Antibody substitutions against a plasmid maintenance system killer protein

The antibody Fv described here covers a mostly helical surface of the bacterial plasmid maintenance system killer protein, along with a short stretch of strand. All structures and binding outcomes are computed predictions, not measurements.

Target sequence: MIKPCQIELTKGAEKDIIKVPSYIKEKLLLWVDSVERLGISKIRTIPGYHDEPLKGDRSGQRSIRLNKAYRAIYIENEQKEIVIISIIEVNKHDY

Starting Fv: VH: QVQLVQSGAEVKKPGASVKVSCKGSGYTDPTSSLHWVRQAPGQRLEWIGEIYPYYGDTYYNQKFKGRVTLTVDISASTAYMELSSLRSEDTAVYYCARLVTLKENKFLKMVWGQGTLVTVSS VL: DVVMTQSPLSLPVTPGEPASISCRSSQSRKIKNSWLLFNWYLQKPGQSPQLLIYGAFGRRSGVPDRFSGSGSGTDFTLKISRVEAEDVGVYYCMQYVGDSYTFGQGTKVEIK

Predicted structure:
């Protein structure tokens, strides 16, 4: 039986989401709903999100692409009865 | 433009079934779900369930316990809601609704069907 | 079972006046991020419901800035800073809690 997923946002991620454009908030909330309903394993297979692990000092974290410029960073914490998906950052990657 | 077009009004007797259709587009988007909601005369909106057309996964309001079935025919771009063992309390306007992403500008749009009146009369 | 309770159920307003609608859930989604998947909808006369506010405070694209949402825990509020004639209709709150989406009873806003 697949464990249910629950999404949470850290205080840092909450602060980030205030600063991003409304359409990024909408994209993130769609992902949140989908993960809680379908589970992270199924959603991770969707190519459009470009879900990939981070490396080096950020090992254990994963990113998803919300659009060309914006990413969300999350960690997965599997527990006995549930999987906790903690969104830790929502930001623009630019130069 | 994305549109959801529902089947026409129906009159049913108690104990019968009704199947409401919802024709649209973009049912191949794995991130999109389609919701079914009803509104009885003078009553609040009531969520019936949702389907993710790409995966086929369904989720139902427990109040409808085994009376509702949501399906999709991808090739016809049509979703269906079938409600069985109808009662007079099931008289309502039934809506399909979805949130879609417009690829060219990455914009989310909420789309509702026009509603389907189902009347259950003894 | 989750129950969403709106107040008031009927709200006659004079154009240009503010309006405020509250929604209380019988069950919090969770201690953190209680605002997740909480939405406000407007059903104008003879129309399908329209999404106004998502995530308790996010205005849908195209929704005027006179609409604002707030809240946390089990208590949420929709405010209209200056009601216009086009704002009449029934306002519903909704949240995904307890494996179900639950709507409030609706608040009928009308011009008096």
């Amino acid at each position: 039986m697949i464990k249910p997923c629950q999404i949470e946002l850290t205080k840092g991620a909450e602060k980030d989401i205030i600063k991003v454009p409304s359409y990024i908030k909408e994209k993130l909330l769609l992902w949140v709903d989908s993960v809680e309903r379908l589970g992270i394993s199924k959603i991770r297979t969707i190519p459009g999100y470009h879900d990939e692990p981070l490396k080096g000092d950020r090992s254990g974290q994963r990113s998803i692409r919300l659009n060309k410029a914006y990413r969300a960073i999350y960690i997965e914490n599997e527990q006995k009865e549930i999987v906790i998906i903690s969104i830790i950052e929502v930001n623009k990657h630019d130069y | 433009q994305v549109q959801l077009v529902q089947s026409g009004a129906e009159v049913k007797k108690p104990g019968a079934s009704v199947k409401v259709s919802c024709k649209g587009s973009g049912y191949t988007d794995p991130t999109s779900s389609l919701h079914w909601v009803r509104q009885a005369p003078g009553q609040r909106l009531e969520w019936i369930g949702e389907i993710y057309p790409y995966y086929g996964d369904t989720y139902y309001n427990q109040k409808f316990k085994g009376r509702v079935t949501l399906t999709v025919d991808i090739s016809a771009s049509t979703a269906y809601m079938e409600l069985s063992s109808l009662r007079s309390e099931d008289t309502a306007v039934y809506y399909c609704a979805r949130l879609v992403t417009l690829k060219e500008n990455k914009f989310l749009k909420m789309v509702w069907g026009q509603g389907t009146l189902v009347t259950v009369s003894s | 079972d989750v129950v969403m309770t709106q107040s008031p159920l009927s709200l006659p307003v004079t154009p240009g006046e503010p309006a405020s609608i509250s929604c209380r859930s019988s069950q919090s989604r969770k201690i953190k991020n209680s605002w997740l998947l909480f939405n406000w909808y407007l059903q104008k006369p003879g129309q399908s419901p329209q999404l106004l506010i998502y995530g308790a405070f996010g205005r849908r694209s195209g929704v005027p800035d006179r609409f604002s949402g707030s809240g946390s825990g089990t208590d949420f509020t929709l405010k209209i800073s200056r009601v216009e004639a086009e704002d009449v209709g029934v306002y519903y709150c909704m949240q995904y809690v307890g494996d179900s989406y639950t709507f409030g009873q609706g608040t009928k806003v009308e011009i008096k």

Binder residues carry H: for the heavy chain or L: for the light chain, and target residues have no prefix. Numbering is sequential along each chain. Every round modifies the reference, the best design so far, which is initially the starting Fv.

H:Y59 in CDR-H2 rests against target R37 and hydrogen-bonds to its backbone. If we make H:Y59L, do we lose predicted affinity?

Prediction: No, it is about the same, and the reference stands. Leucine still lies against R37, so the lost hydrogen bond seems dispensable.

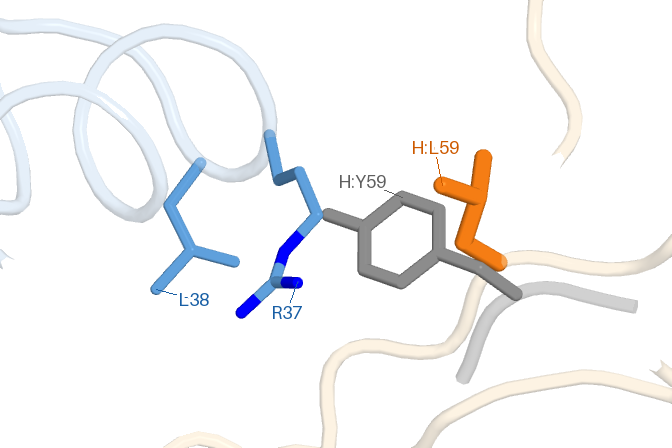
H:Y59L beside target R37 and L38, with the old side chain gray, the new one orange and target residues blue. Here and below, any dashes link polar atoms that lie close in one sampled model; the description keeps to bonds found in a majority of the models.

H:Y52 in the same loop packs against R37 and L38. Is H:Y52N harmful or helpful?

Prediction: Harmful, apparently. The variant cannot be placed reliably, but a small polar asparagine probably cannot replace the ring's broad contact.

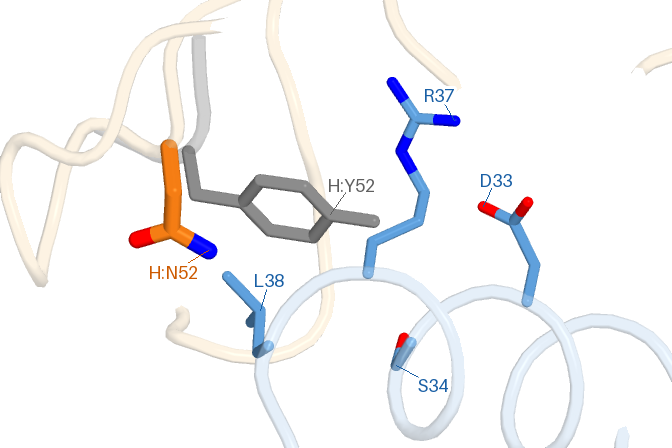
H:Y52N with target D33, S34, R37 and L38.

Framework residues L:R60 and L:S61 only graze E26. Does L:R60T+L:S61T compromise modelled binding?

Prediction: No, it roughly matches the reference, which stays. L:T60 remains peripheral, and L:T61 gains a backbone hydrogen bond to E26 without evident benefit.

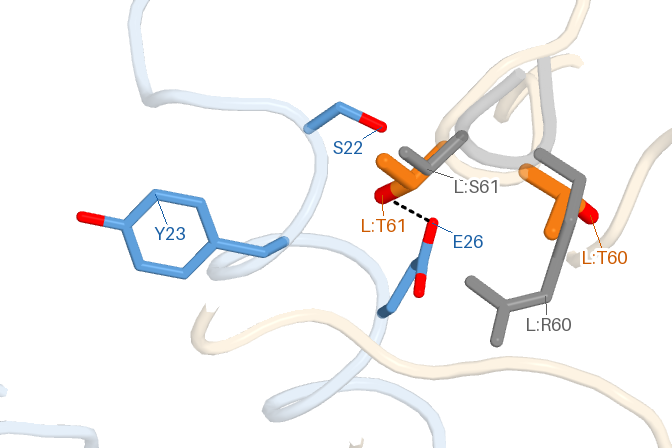
L:R60T+L:S61T with target S22, Y23 and E26.

H:Y52R replaces the ring lying against R37 and L38 with a long, charged side chain. Does this variant gain or lose predicted affinity?

Prediction: It loses affinity, and its modelled placement is uncertain. Positive charge may sit poorly beside R37, but since asparagine also ranks lower, losing the ring is the simpler explanation.

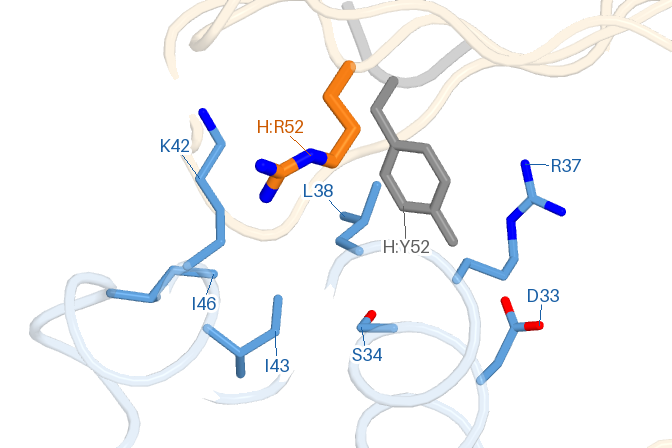
H:Y52R with target residues including D33, R37, L38 and K42.

H:Y55 in CDR-H2 leans on L38 and K42, while L:R60 skims E26. What does H:Y55N+L:R60M do to complex formation?

Prediction: Complex formation is expected to be disfavoured. No dependable arrangement emerges. Lost tyrosine packing is a plausible cause, though the two substitutions are not separated here.

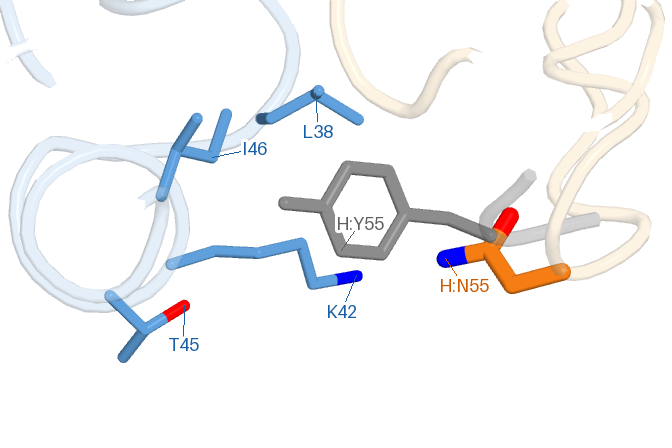
H:Y55N, laid onto the earlier design's pose, with target L38, K42, T45 and I46.

L:N33 in CDR-L1 contacts E8 and L9 and hydrogen-bonds to E14 and the L9 backbone, while L:R60 hardly reaches E26. How should L:N33D+L:R60Q rank?

Prediction: Below the reference. Its contacts are uncertain, but aspartate lacks asparagine's side-chain hydrogen-bond donor and could be repelled by E8 and E14. L:R60Q may also contribute.

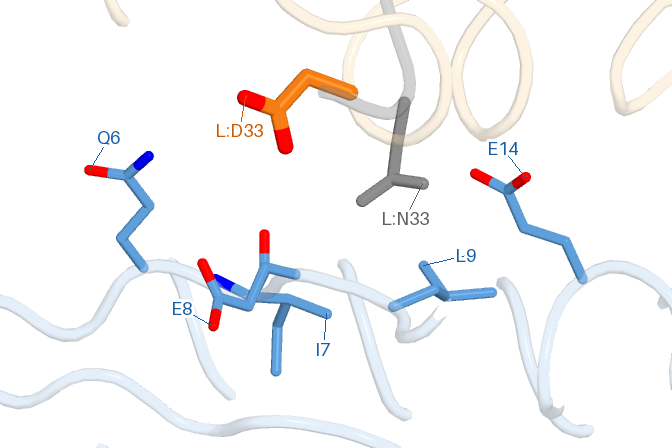
L:N33D with target Q6, I7, E8, L9 and E14.

H:P30 in CDR-H1 touches I46, and framework L:W35 touches L9. If we make H:P30F+L:W35Y, do we lose predicted affinity?

Prediction: No, it is largely kept, and the reference is unchanged. H:F30 still meets I46, while L:Y35 contacts and hydrogen-bonds to E14. The H:T31 backbone bonds to S34, and H:S32 meets L30. These gains may just offset the lost L9 packing.

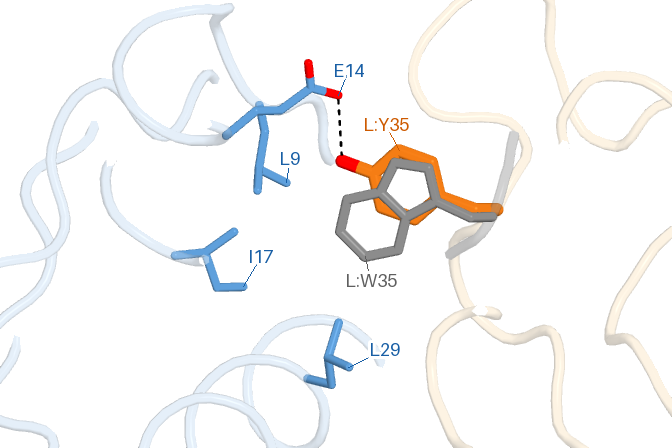
L:W35Y with target L9, E14, I17 and L29.

L:S61 makes only glancing contact with E26. Is L:S61L harmful or helpful?

Prediction: Neither, apparently, so serine stays. Leucine merely brushes S22 and E26, probably burying too little surface to matter. Elsewhere, H:T31 loses contact with I46.

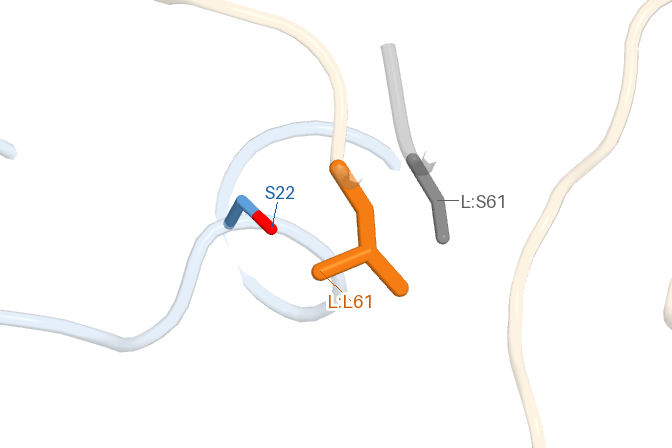
L:S61L with target S22.

Framework L:L37 sits against D33. Does L:L37R compromise modelled binding?

Prediction: No, it is a large improvement and becomes the reference. L:R37 forms a salt bridge with E36, which L:R29 gives up. H:Y52 gains contact with S34, the L:D99 backbone bonds to target R37, and H:E50 is no longer close to the like-charged D33, although L:L36 leaves L9. A positive side chain likely suits the acidic D33 and E36 patch much better than a hydrophobic one.

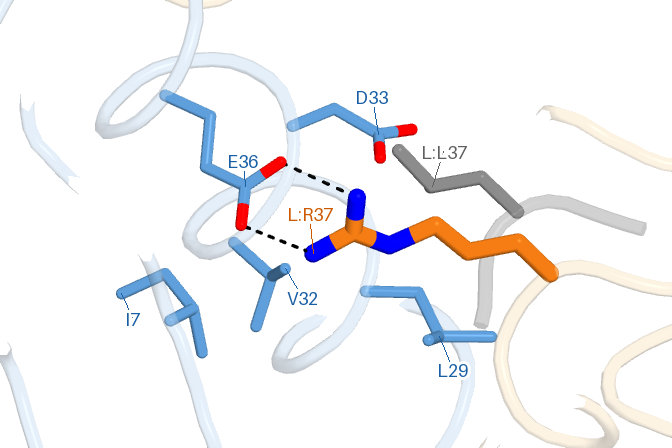
L:L37R with target I7, L29, V32, D33 and E36.

H:D57 in CDR-H2 touches L38 and forms a salt bridge with K42. Does H:D57E gain or lose predicted affinity against the new reference?

Prediction: Neither; computed affinity is about conserved, and aspartate stays. The longer glutamate keeps L38 but loses the salt bridge, while H:N105 and H:L108 lose contacts with Y23. That bridge may therefore contribute little.

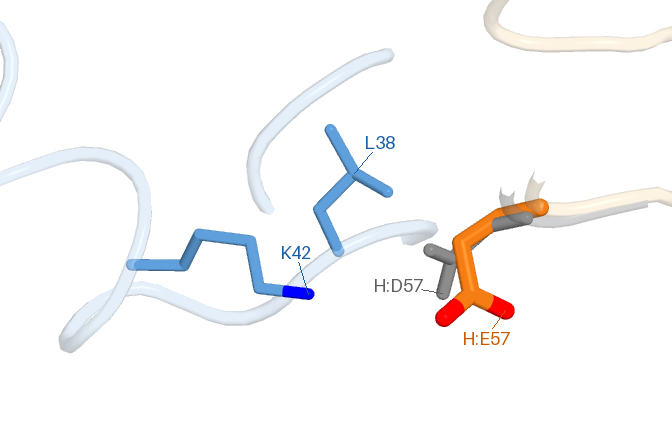
H:D57E with target L38 and K42.

H:E50 in CDR-H2 forms a salt bridge with target R37, while L:N33 packs against L9 and hydrogen-bonds to its backbone and to E14. What does H:E50A+L:N33S do to complex formation?

Prediction: It is expected to be strongly disfavoured. Alanine makes no lasting contact, and serine touches E8 and keeps the L9 backbone bond but misses E14. Elsewhere, hydrogen bonds to D33 and E26 appear as contacts with S34 and Y23 disappear. Losing the salt bridge, the E14 bond or both could explain the drop.

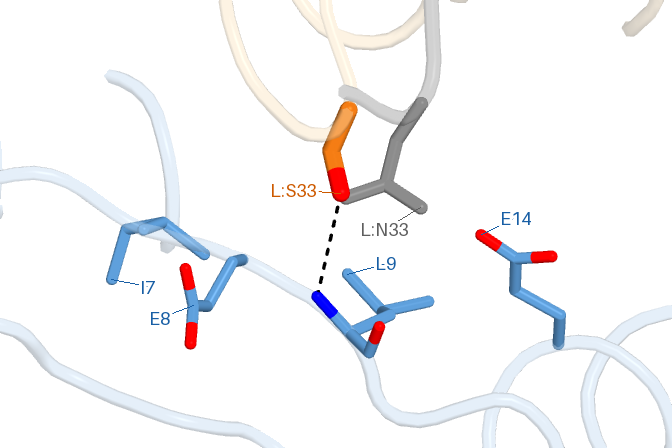
L:N33S with target I7, E8, L9 and E14.

H:L108 in CDR-H3 lies against Y23 and E26, while L:Y101 in CDR-L3 now only grazes D33 and R37. How should H:L108I+L:Y101K rank?

Prediction: Level with the reference, which is retained. Isoleucine keeps both contacts and adds K27, while lysine scarcely reaches target R37. L:Y96 switches its hydrogen bond from R37 to D33, and L:R37 bonds to the I7 backbone. The changes seem to rearrange contacts for little net effect.

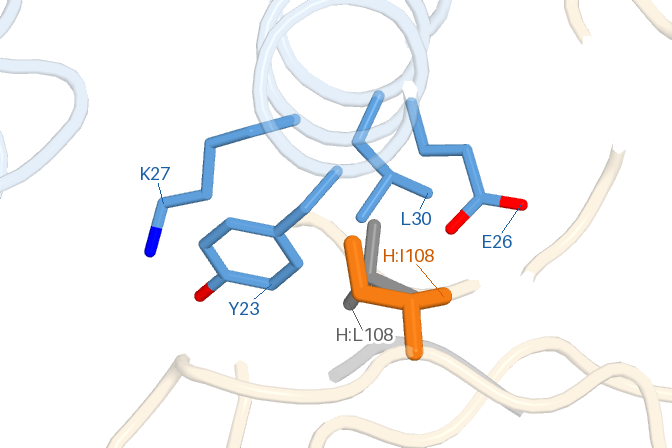
H:L108I with target Y23, E26, K27 and L30.

In this reference, L:R60 packs against E26 in a salt bridge, and L:Y96 in CDR-L3 contacts and hydrogen-bonds to target R37. If we make L:R60I+L:Y96F, do we lose predicted affinity?

Prediction: No, it holds about steady, and neither substitution is carried forward. Phenylalanine preserves the R37 packing, while isoleucine only brushes E26. The lost polar contacts may be minor, or offset by new packing of L:L36 on L9 and L:R37 on D33.

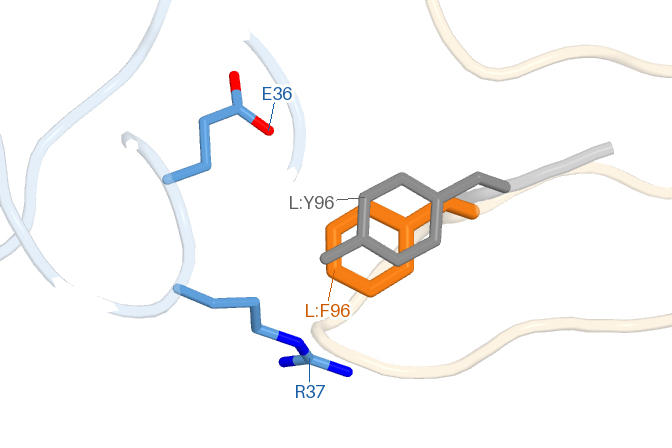
L:Y96F with target E36 and R37.

H:F107 in CDR-H3 hardly meets Y23, while L:Y96 holds target R37 through packing and a hydrogen bond. Is H:F107R+L:Y96R harmful or helpful?

Prediction: Helpful, apparently, and both join the reference. H:R107 lies against Y23 and E26 and forms a salt bridge with E26, which also bonds to the H:L108 backbone. L:R96 forms a salt bridge with E36 but sits near the positive target R37. The new charge pairs probably outweigh that repulsion and the contacts lost elsewhere at S22 and Y23, though neither substitution can be credited alone.

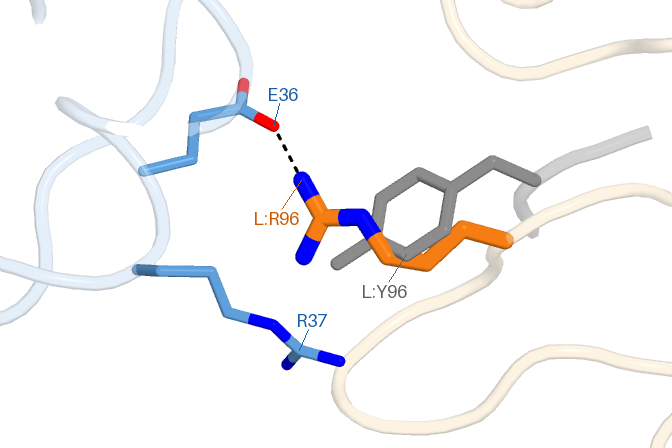
L:Y96R with target E36 and R37.

Framework L:G58 and L:R60 have no consistent target contact in this reference. Does L:G58I+L:R60M compromise modelled binding?

Prediction: No, it is an improvement, and both are kept. L:I58 settles against K25 and L29, while L:M60 just skims E26. L:Y54 moves its hydrogen bond from E26 to D33, and some packing at S34 and E14 is lost. Isoleucine plausibly covers nonpolar surface that glycine cannot reach, but its effect is not isolated from methionine's.

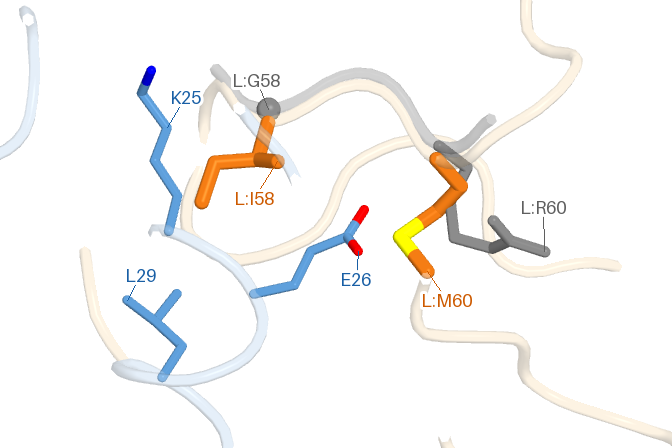
L:G58I+L:R60M with target K25, E26 and L29.

The best design overall carries H:F107R+L:L37R+L:G58I+L:R60M+L:Y96R. It ranks far above the start in predicted binding, and its interface is modelled with confidence.

Final Fv: VH: QVQLVQSGAEVKKPGASVKVSCKGSGYTDPTSSLHWVRQAPGQRLEWIGEIYPYYGDTYYNQKFKGRVTLTVDISASTAYMELSSLRSEDTAVYYCARLVTLKENKRLKMVWGQGTLVTVSS VL: DVVMTQSPLSLPVTPGEPASISCRSSQSRKIKNSWLRFNWYLQKPGQSPQLLIYGAFIRMSGVPDRFSGSGSGTDFTLKISRVEAEDVGVYYCMQRVGDSYTFGQGTKVEIK

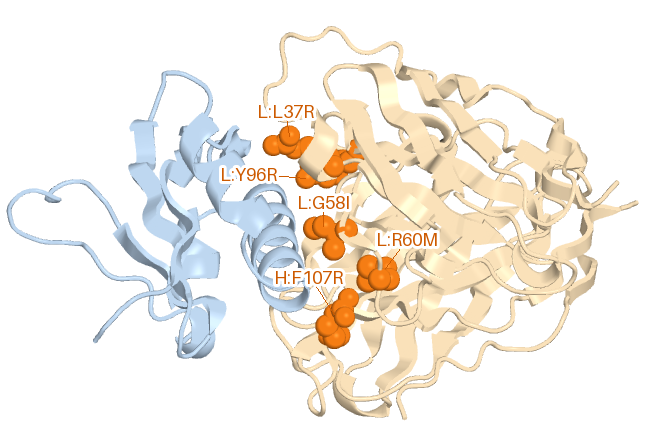
The final complex, with the target pale blue, the binder pale orange and side chains that differ from the start as orange spheres.

What does this target want from a binder? The predictions favour positive side chains facing its acidic helix residues. The clearest case is L:R37 at E36. H:R107 and L:R96 help as a pair, the first meeting E26 and the second both D33 and E36 in the final model. Hydrophobic bulk at L:I58, against K25 and L29, is favoured alongside L:M60.

The predictions also favour keeping aromatic H:Y52 against target R37 and L38, and avoiding asparagine or arginine there. On the weaker evidence of paired substitutions, they favour aromatic H:Y55 over L38 and K42, acidic H:E50 opposite target R37, and the neutral amide of L:N33 between L9 and E14. Shrinking these side chains, or making L:N33 acidic, looks risky. H:D57, H:Y59 and L:S61 tolerate the substitutions tried, with no predicted gain.